The target is the plasmid replication protein RepC from Rhizobium.

Target sequence: MSPGVKPSKPDKPKVEPLKAFSIGVMLKACQQLADYGPGGAVGSWRDLMSAAVVVRSMLGISPSAYQDACEVMGPENAAVAVGCILERANLINSPGVYLRDLTRRAERDQFSLGPVIMALLRNNGGRLLQVV

Starting nanobody, numbered sequentially along the chain: QVKLQQSGGGLVQPGGSLRLSCAASESISSNDIMGWYRQAPGNQRELVATIFRGDITYYADSVKGRFTISRDNAKNTVYLQMNNLEPGDTAVYYCNLQITTPSGLSFKYWGQGTQVTVSS

Folding the sequences together gives this model.
């Protein structure tokens, strides 16, 4: 007789991939990131990831911190995380340490970018990022 | 409103040097990102260099080793020292400042542009 073993693994809420947000929504949340894409624009997820590599260098985030983020949360999520950091760069004391902390939290299922994106959309939805 | 007033630039022969300056009309935090972009006719504006916290710099590959960005916090001024200039450096150079307020609002400011022409 097999003991009456219940499934011992509870269903964890899956962290939804950021692919559920369109690139246009991501750019509304991370408005500053677009300037650093190829040709000064971001029109695809590939462009967004390229922009994030430039931005991590601008913020002094080490290549190893960024690579770790990519391995843990995926390259699209890591790029968006860098974009979120850029939106608040002058308020974040150490962007590299901050990204490593996000990475550790993501590794333990204690972090999701969705709520951060929604918060940025609320703040930036009424904001004009105008060229004067 | 922050205004960015650029100076410097001009005509120079290949191999020459120029120093661009960009003064902000208000005090600028060391945590704000300042930088230089350039745009040649028929091309998109491209990032040249940035400075963050006075010592964290980024340079486009095309200018590494030849250009140096620096900042004088007391004068709220950012500089671009351009050495060993090449004809491909010919462009209008724009100073840029990115500020994020404590409430989380971000603003970008652009200088008026300074022409740099490298020609024999």
């Amino acid at each position: 007789m097999s003991p009456g073993v219940k499934p011992s693994k509870p269903d964890k809420p899956k962290v939804e991939p950021l692919k559920a947000f369109s690139i246009g929504v991501m750019l509304k949340a991370c408005q500053q990131l677009a300037d650093y894409g190829p040709g000064g624009a971001v029109g695809s997820w590939r462009d967004l990831m390229s922009a994030a590599v430039v931005v991590r260098s601008m913020l002094g985030i080490s290549p190893s911190a960024y690579q770790d983020a990519c391995e843990v949360m995926g390259p699209e999520n890591a790029a968006v995380a860098v974009g979120c950091i850029l939106e608040r760069a002058n308020l974040i004391n150490s962007p590299g340490v901050y990204l490593r902390d996000l990475t550790r939290r993501a590794e333990r299922d204690q972090f999701s970018l969705g709520p951060v994106i929604m918060a940025l959309l609320r703040n930036n939805g009424g904001r004009l990022l105008q060229v004067v | 409103q922050v205004k960015l007033q650029q100076s410097g630039g001009g005509l120079v022969q290949p191999g020459g040097s120029l120093r661009l300056s960009c003064a902000a009309s208000e005090s600028i935090s060391s945590n704000d990102i300042m930088g230089w972009y350039r745009q040649a006719p028929g091309n998109q504006r491209e990032l040249v260099a940035t400075i963050f916290r006075g010592d964290i710099t980024y340079y486009a590959d095309s200018v590494k080793g030849r250009f140096t960005i620096s900042r004088d916090n007391a004068k709220n001024t950012v500089y671009l020292q351009m050495n060993n200039l090449e004809p491909g450096d010919t462009a209008v150079y724009y100073c840029n400042l990115q500020i994020t307020t404590p409430s989380g609002l971000s603003f970008k400011y652009w200088g008026q542009g300074t022409q740099v022409t490298v020609s024999s």

All structures and outcomes described here come from computational predictions of the binding interface, not from measurement.

The first mutant carries R53W, in CDR2, and is predicted to bind far more weakly. R53 hydrogen-bonds to the backbone of target I92 and N93 and lies against N93, whereas with tryptophan the complex cannot be placed reliably. A rigid indole is probably a poor stand-in for a long, flexible side chain that can offer hydrogen bonds to an exposed loop.

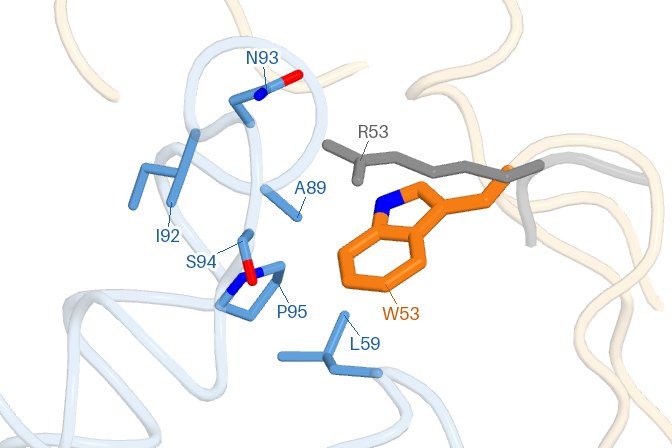
R53W laid onto the earlier pose near target I92, N93 and P95, with the old side chain gray, the new one orange and target residues blue. The close-ups each come from a single predicted structure, whose polar contacts are dashed; the text counts only contacts that most of the models share.

Next is Q98H in CDR3, and relative to the current lead, predicted binding is essentially unchanged. Glutamine rests against target Q32; histidine keeps that contact, adds a hydrogen bond to it and reaches target L86. Binder T101 also gains a backbone hydrogen bond to target N90. These gains may be cancelled by losses elsewhere: binder D32 no longer bonds to N90, F52 leaves target P95, and T100 loses its bond to the target's E87 backbone. Glutamine stays.

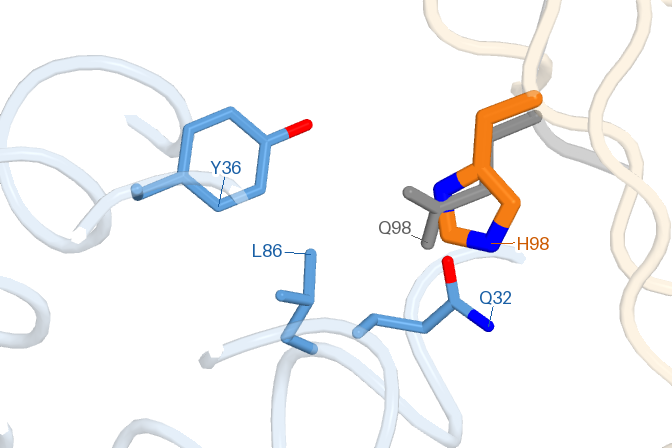
Q98H with target Q32, Y36 and L86.

With F52D, the nanobody is expected to grip the target much less well. The CDR2 phenylalanine sits on target L59 and P95, and the aspartate mutant has no dependable binding mode. Likely the patch suffers both from losing the ring and from gaining a carboxylate, which is costly to strip of water beside nonpolar groups.

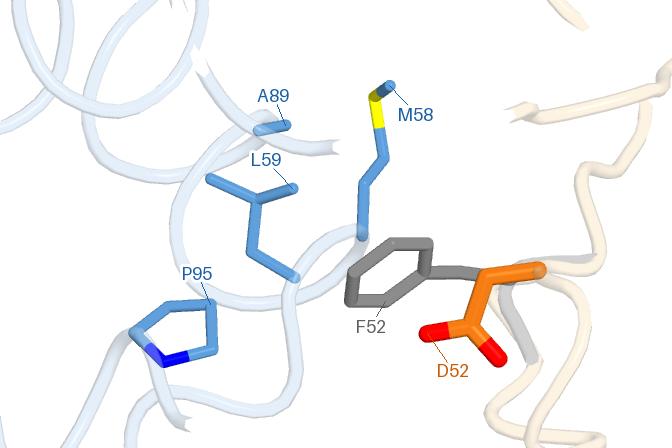
F52D laid onto the earlier pose, with target M58, L59, A89 and P95.

The CDR3 edit K108P hurts binding in the prediction. Lysine lies along target Q32 and forms a salt bridge with D35, while proline only grazes target R127. New contacts do appear, with the backbones of binder S103 and S106 bonding to target N123 and R127, respectively, and binder F107 settling against R127. They apparently cannot make up for the lost charge pair, or for the constraint proline puts on the backbone.

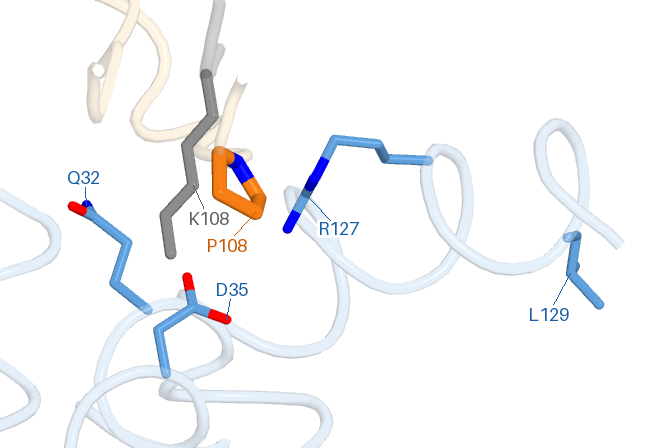
K108P with target Q32, D35, R127 and L129.

For N31H, in CDR1, computed binding holds at about the level of the current lead. Histidine leans on target N90 just as asparagine does, and binder F52 picks up a contact with target A89. Either polar side chain seems adequate here, and the edit is not kept.

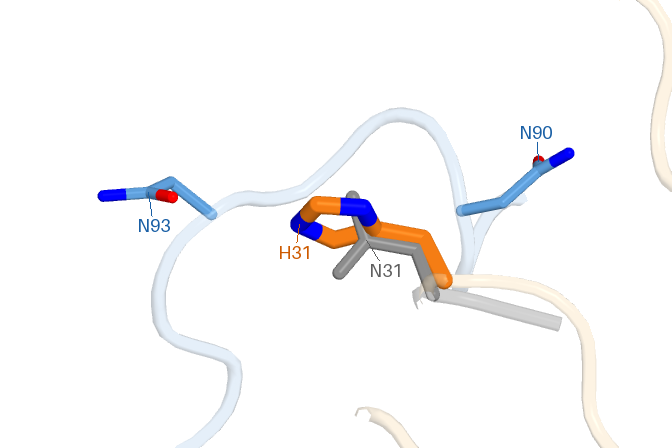
N31H with target N90 and N93.

With T57H and Y58V together in CDR2, the modelled grip is far weaker. T57 has no lasting contact with the target, but Y58 covers the helical residues V54, S57 and M58 of RepC. The double mutant finds no convincing pose. I suspect that short, branched valine cannot cover the surface the ring does, though the pair does not separate that from an effect of the histidine.

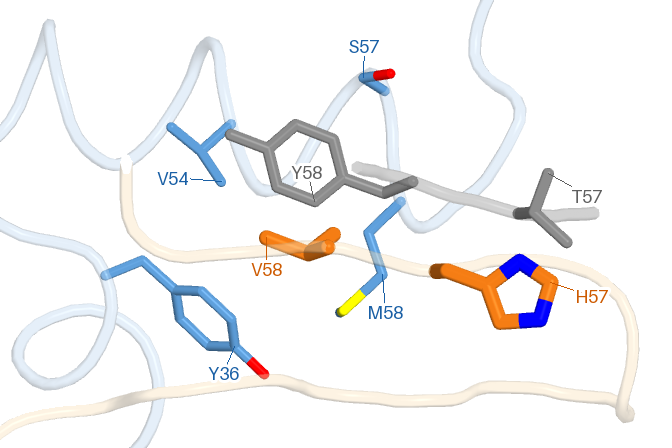
Y58V and T57H with target Y36, V54, S57 and M58.

The charge-preserving edit R53K is predicted to weaken binding. Arginine's hydrogen bonds to the target backbone at I92 and N93 give way to a complex whose arrangement is uncertain. Positive charge alone therefore looks insufficient. Taken with the tryptophan result, this suggests that the reach and flat hydrogen-bonding array of the guanidinium group are what matter.

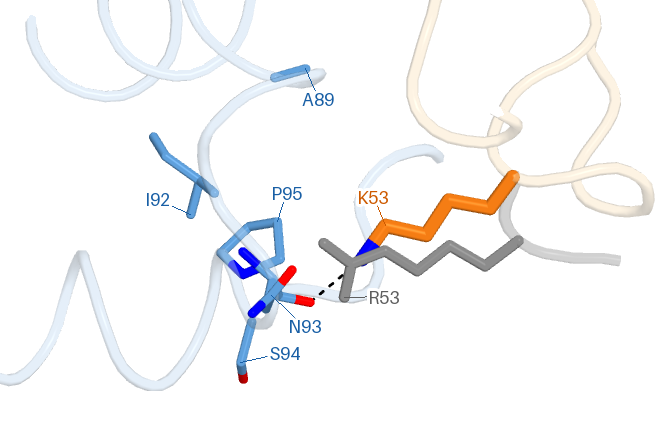
R53K with target A89, I92, N93, S94 and P95.

For F52A, predicted binding falls far below that of the current lead. The ring that covers target L59 and P95 shrinks to a methyl group, and no reliable pose emerges. Since alanine brings no charge, the aspartate result need not be about charge at all: both edits point to a need for nonpolar bulk. The starting nanobody remains the current lead.

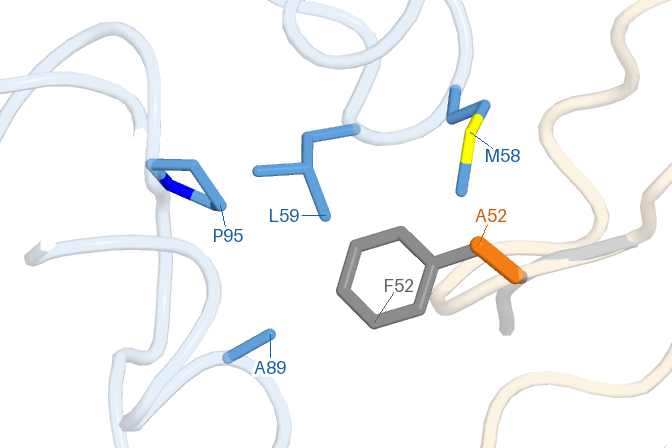
F52A laid onto the earlier pose, with target M58, L59, A89 and P95.

With D32F in CDR1, the nanobody is expected to hold the target better. Aspartate hydrogen-bonds to target N90, and phenylalanine packs against that residue instead, so a broad contact seems to serve better than the polar one. The framework contacts change too. Binder Y37 now touches and hydrogen-bonds to target D35, and L47 also meets D35. Meanwhile binder Q44, F52 and Y58 lose their contacts with target G39, P95 and S57, respectively. The gain may owe as much to this resettling as to the ring itself. This mutant becomes the current lead.

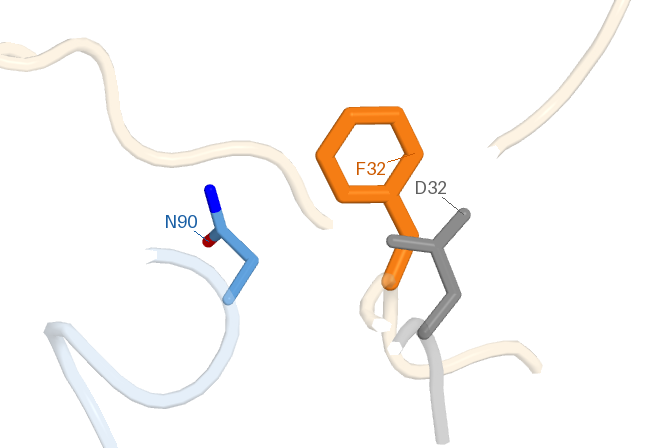
D32F with target N90.

Y109F, at the end of CDR3, neither helps nor hurts predicted binding. The tyrosine makes no consistent target contact, and phenylalanine merely brushes target L129. The hydroxyl appears to have little to do at this interface, and the edit is dropped.

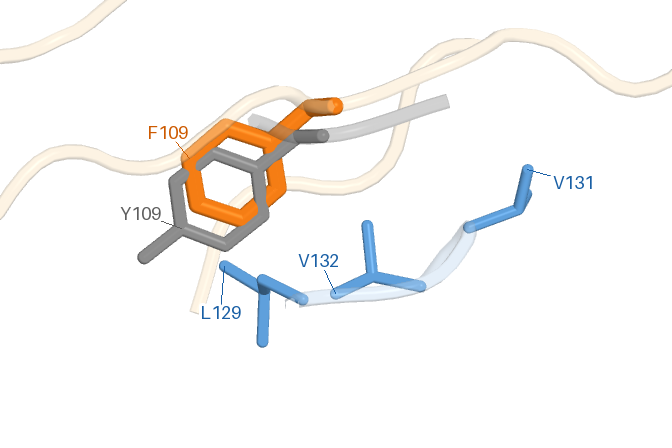
Y109F with target L129, V131 and V132.

The converse edit nearby, F107Y, leaves computed binding about where the current lead has it. Phenylalanine only skims target R127, and tyrosine has no persistent partner. With so little contact to lose, the added hydroxyl seems immaterial, and F107 stays.

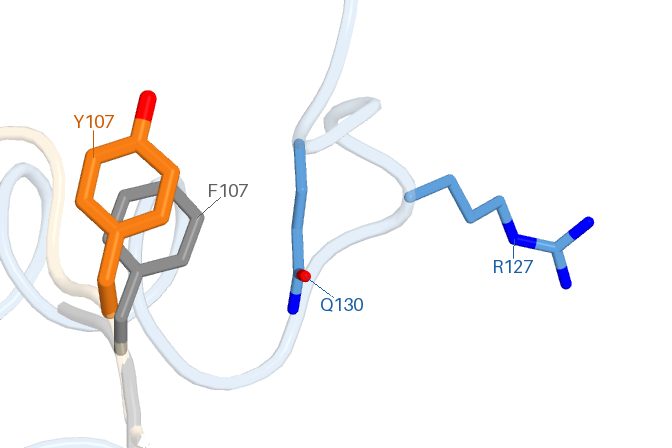
F107Y with target R127 and Q130.

With L105S and K108R, both in CDR3, the predicted grip tightens. In the current lead, K108 no longer pairs with target D35 and only grazes target Q31 and R127. Arginine restores the salt bridge, plausibly because its longer side chain and broad charged tip reach the carboxylate more readily. Serine gives up most of leucine's contact with target N123, and binder P102 loses its packing against target L91. The salt bridge is the obvious candidate for the gain, but neither edit is tested alone. Both go into the current lead.

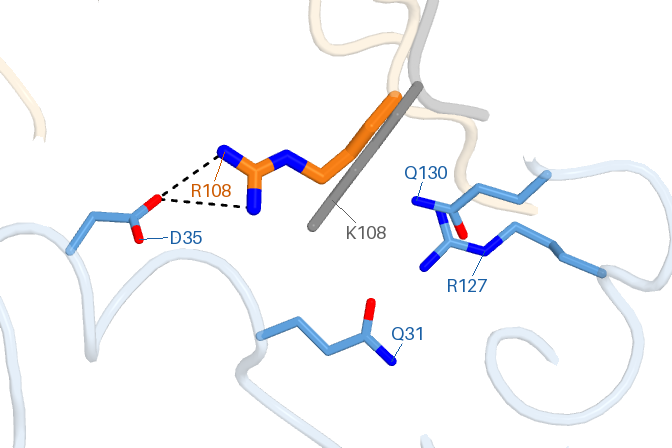
K108R with target Q31, D35, R127 and Q130.

The pairing of R53Y in CDR2 with G104L in CDR3 is predicted to hurt binding badly. Tyrosine makes only glancing contact with target I92 and N93, and arginine's backbone hydrogen bonds are gone. Leucine packs against target R88 and N123, but the bond from the G104 backbone to N123 disappears. Binder F52 regains target P95. Added packing seems a poor trade for the hydrogen bonds at these two sites. The loss agrees with the earlier edits of R53, although G104L may share the blame.

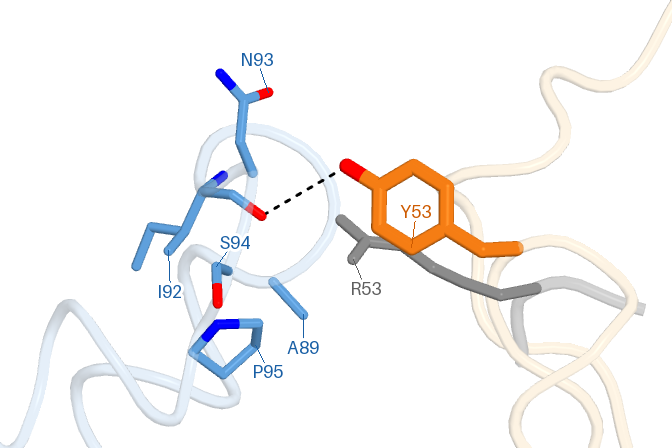
R53Y with target A89, I92, N93, S94 and P95.

For I56R, in CDR2, modelled binding improves over the current lead. Isoleucine touches target M58; arginine keeps that contact and extends to G60 in the adjoining loop, while binder T100 loses its contact with target L91. No new salt bridge or hydrogen bond appears, so the benefit may come from length, with the aliphatic stem doing isoleucine's job and reaching farther. I56R is carried forward.

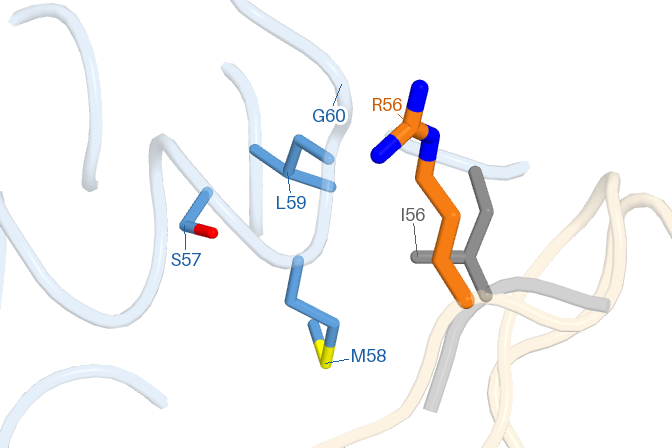
I56R with target S57, M58, L59 and G60.

With R53L and R108A, the nanobody is expected to hold on less well. It also docks differently. L53 leaves target I92 and N93 to lie against target Y36, to which its backbone hydrogen-bonds, and A108 has no regular contact in place of the salt bridge to target D35. Removing two polar anchors probably explains the shift, but their contributions cannot be told apart. Both arginines stay.

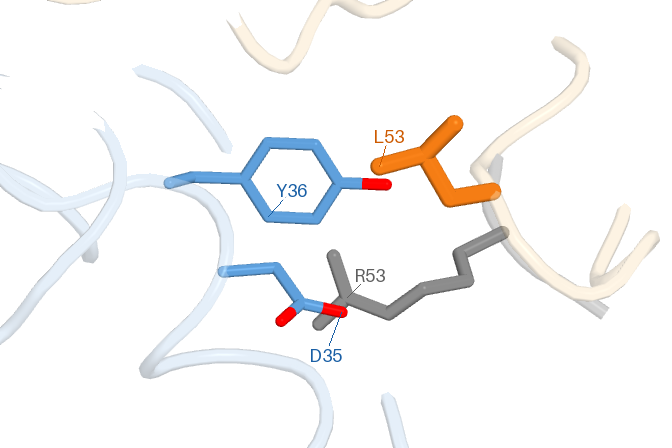
R53L with target D35 and Y36, with the old binder laid onto the new pose.

Q98H, now made on the current lead, again has no appreciable effect on predicted binding. Histidine adds a hydrogen bond to the existing contact with target Q32 and this time touches target E87, while binder T50 gains a contact with target M58. The contacts do not explain why these additions bring no benefit. Glutamine is retained.

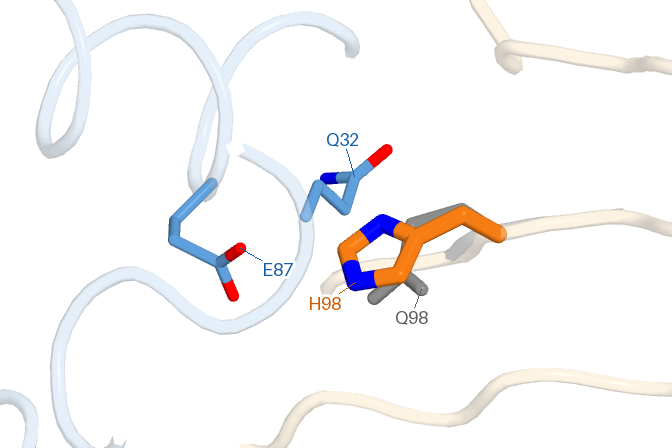
Q98H with target Q32 and E87.

For P102A, in CDR3, computed binding stays level with the current lead. Proline and alanine both make only marginal contact with target L91, and the loop does not seem to depend on proline's rigidity here. The edit is not adopted.

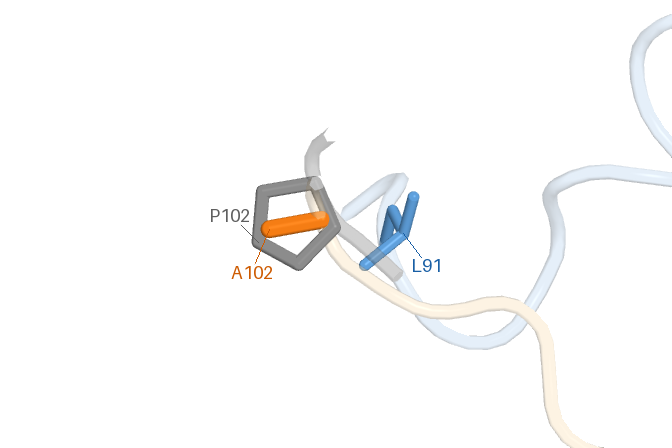
P102A with target L91.

The best design overall carries D32F, I56R, L105S and K108R. It is predicted to bind far better than the starting nanobody, and its interface is modelled with confidence.

Final sequence: QVKLQQSGGGLVQPGGSLRLSCAASESISSNFIMGWYRQAPGNQRELVATIFRGDRTYYADSVKGRFTISRDNAKNTVYLQMNNLEPGDTAVYYCNLQITTPSGSSFRYWGQGTQVTVSS

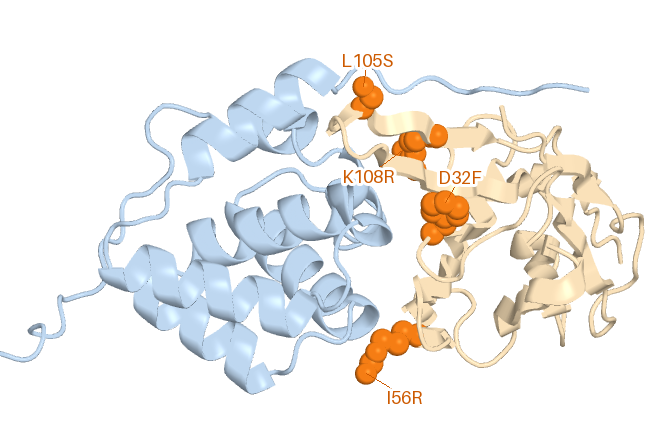
The whole final complex, with the target pale blue, the binder pale orange and the side chains that differ from the start as orange spheres.

The predictions favor a binder whose CDR2 combines nonpolar cover with precise hydrogen bonding. Position 52 wants a large hydrophobic side chain, here phenylalanine, which in the final design lies on target M58, L59 and A89. Position 53 wants arginine, bonded to the target backbone at I92 and N93; even lysine falls short. A long side chain at 56 reaches across target M58 to G60. Tyrosine at 58, against target Y36 and V54, looks worth keeping, though it is only changed alongside its neighbor.

Around target N90, the models prefer phenylalanine to aspartate at binder position 32. They also retain the hydrogen bonds from binder T100 to target N90 and the E87 backbone, and from the binder's G104 backbone to target N123. Target D35 is well served by arginine at 108, on evidence shared with L105S, and by a hydrogen bond from framework Y37. Binder L47 and T50 complete that side at target Y36, although positions 37, 47, 50 and 100 are never varied.

Binder positions 31, 98, 102, 107 and 109 tolerate the substitutions tried but gain nothing from them. What the predictions argue against is shrinking F52, replacing R53, putting proline at 108, or giving up the anchoring hydrogen bonds and salt bridge in exchange for extra packing.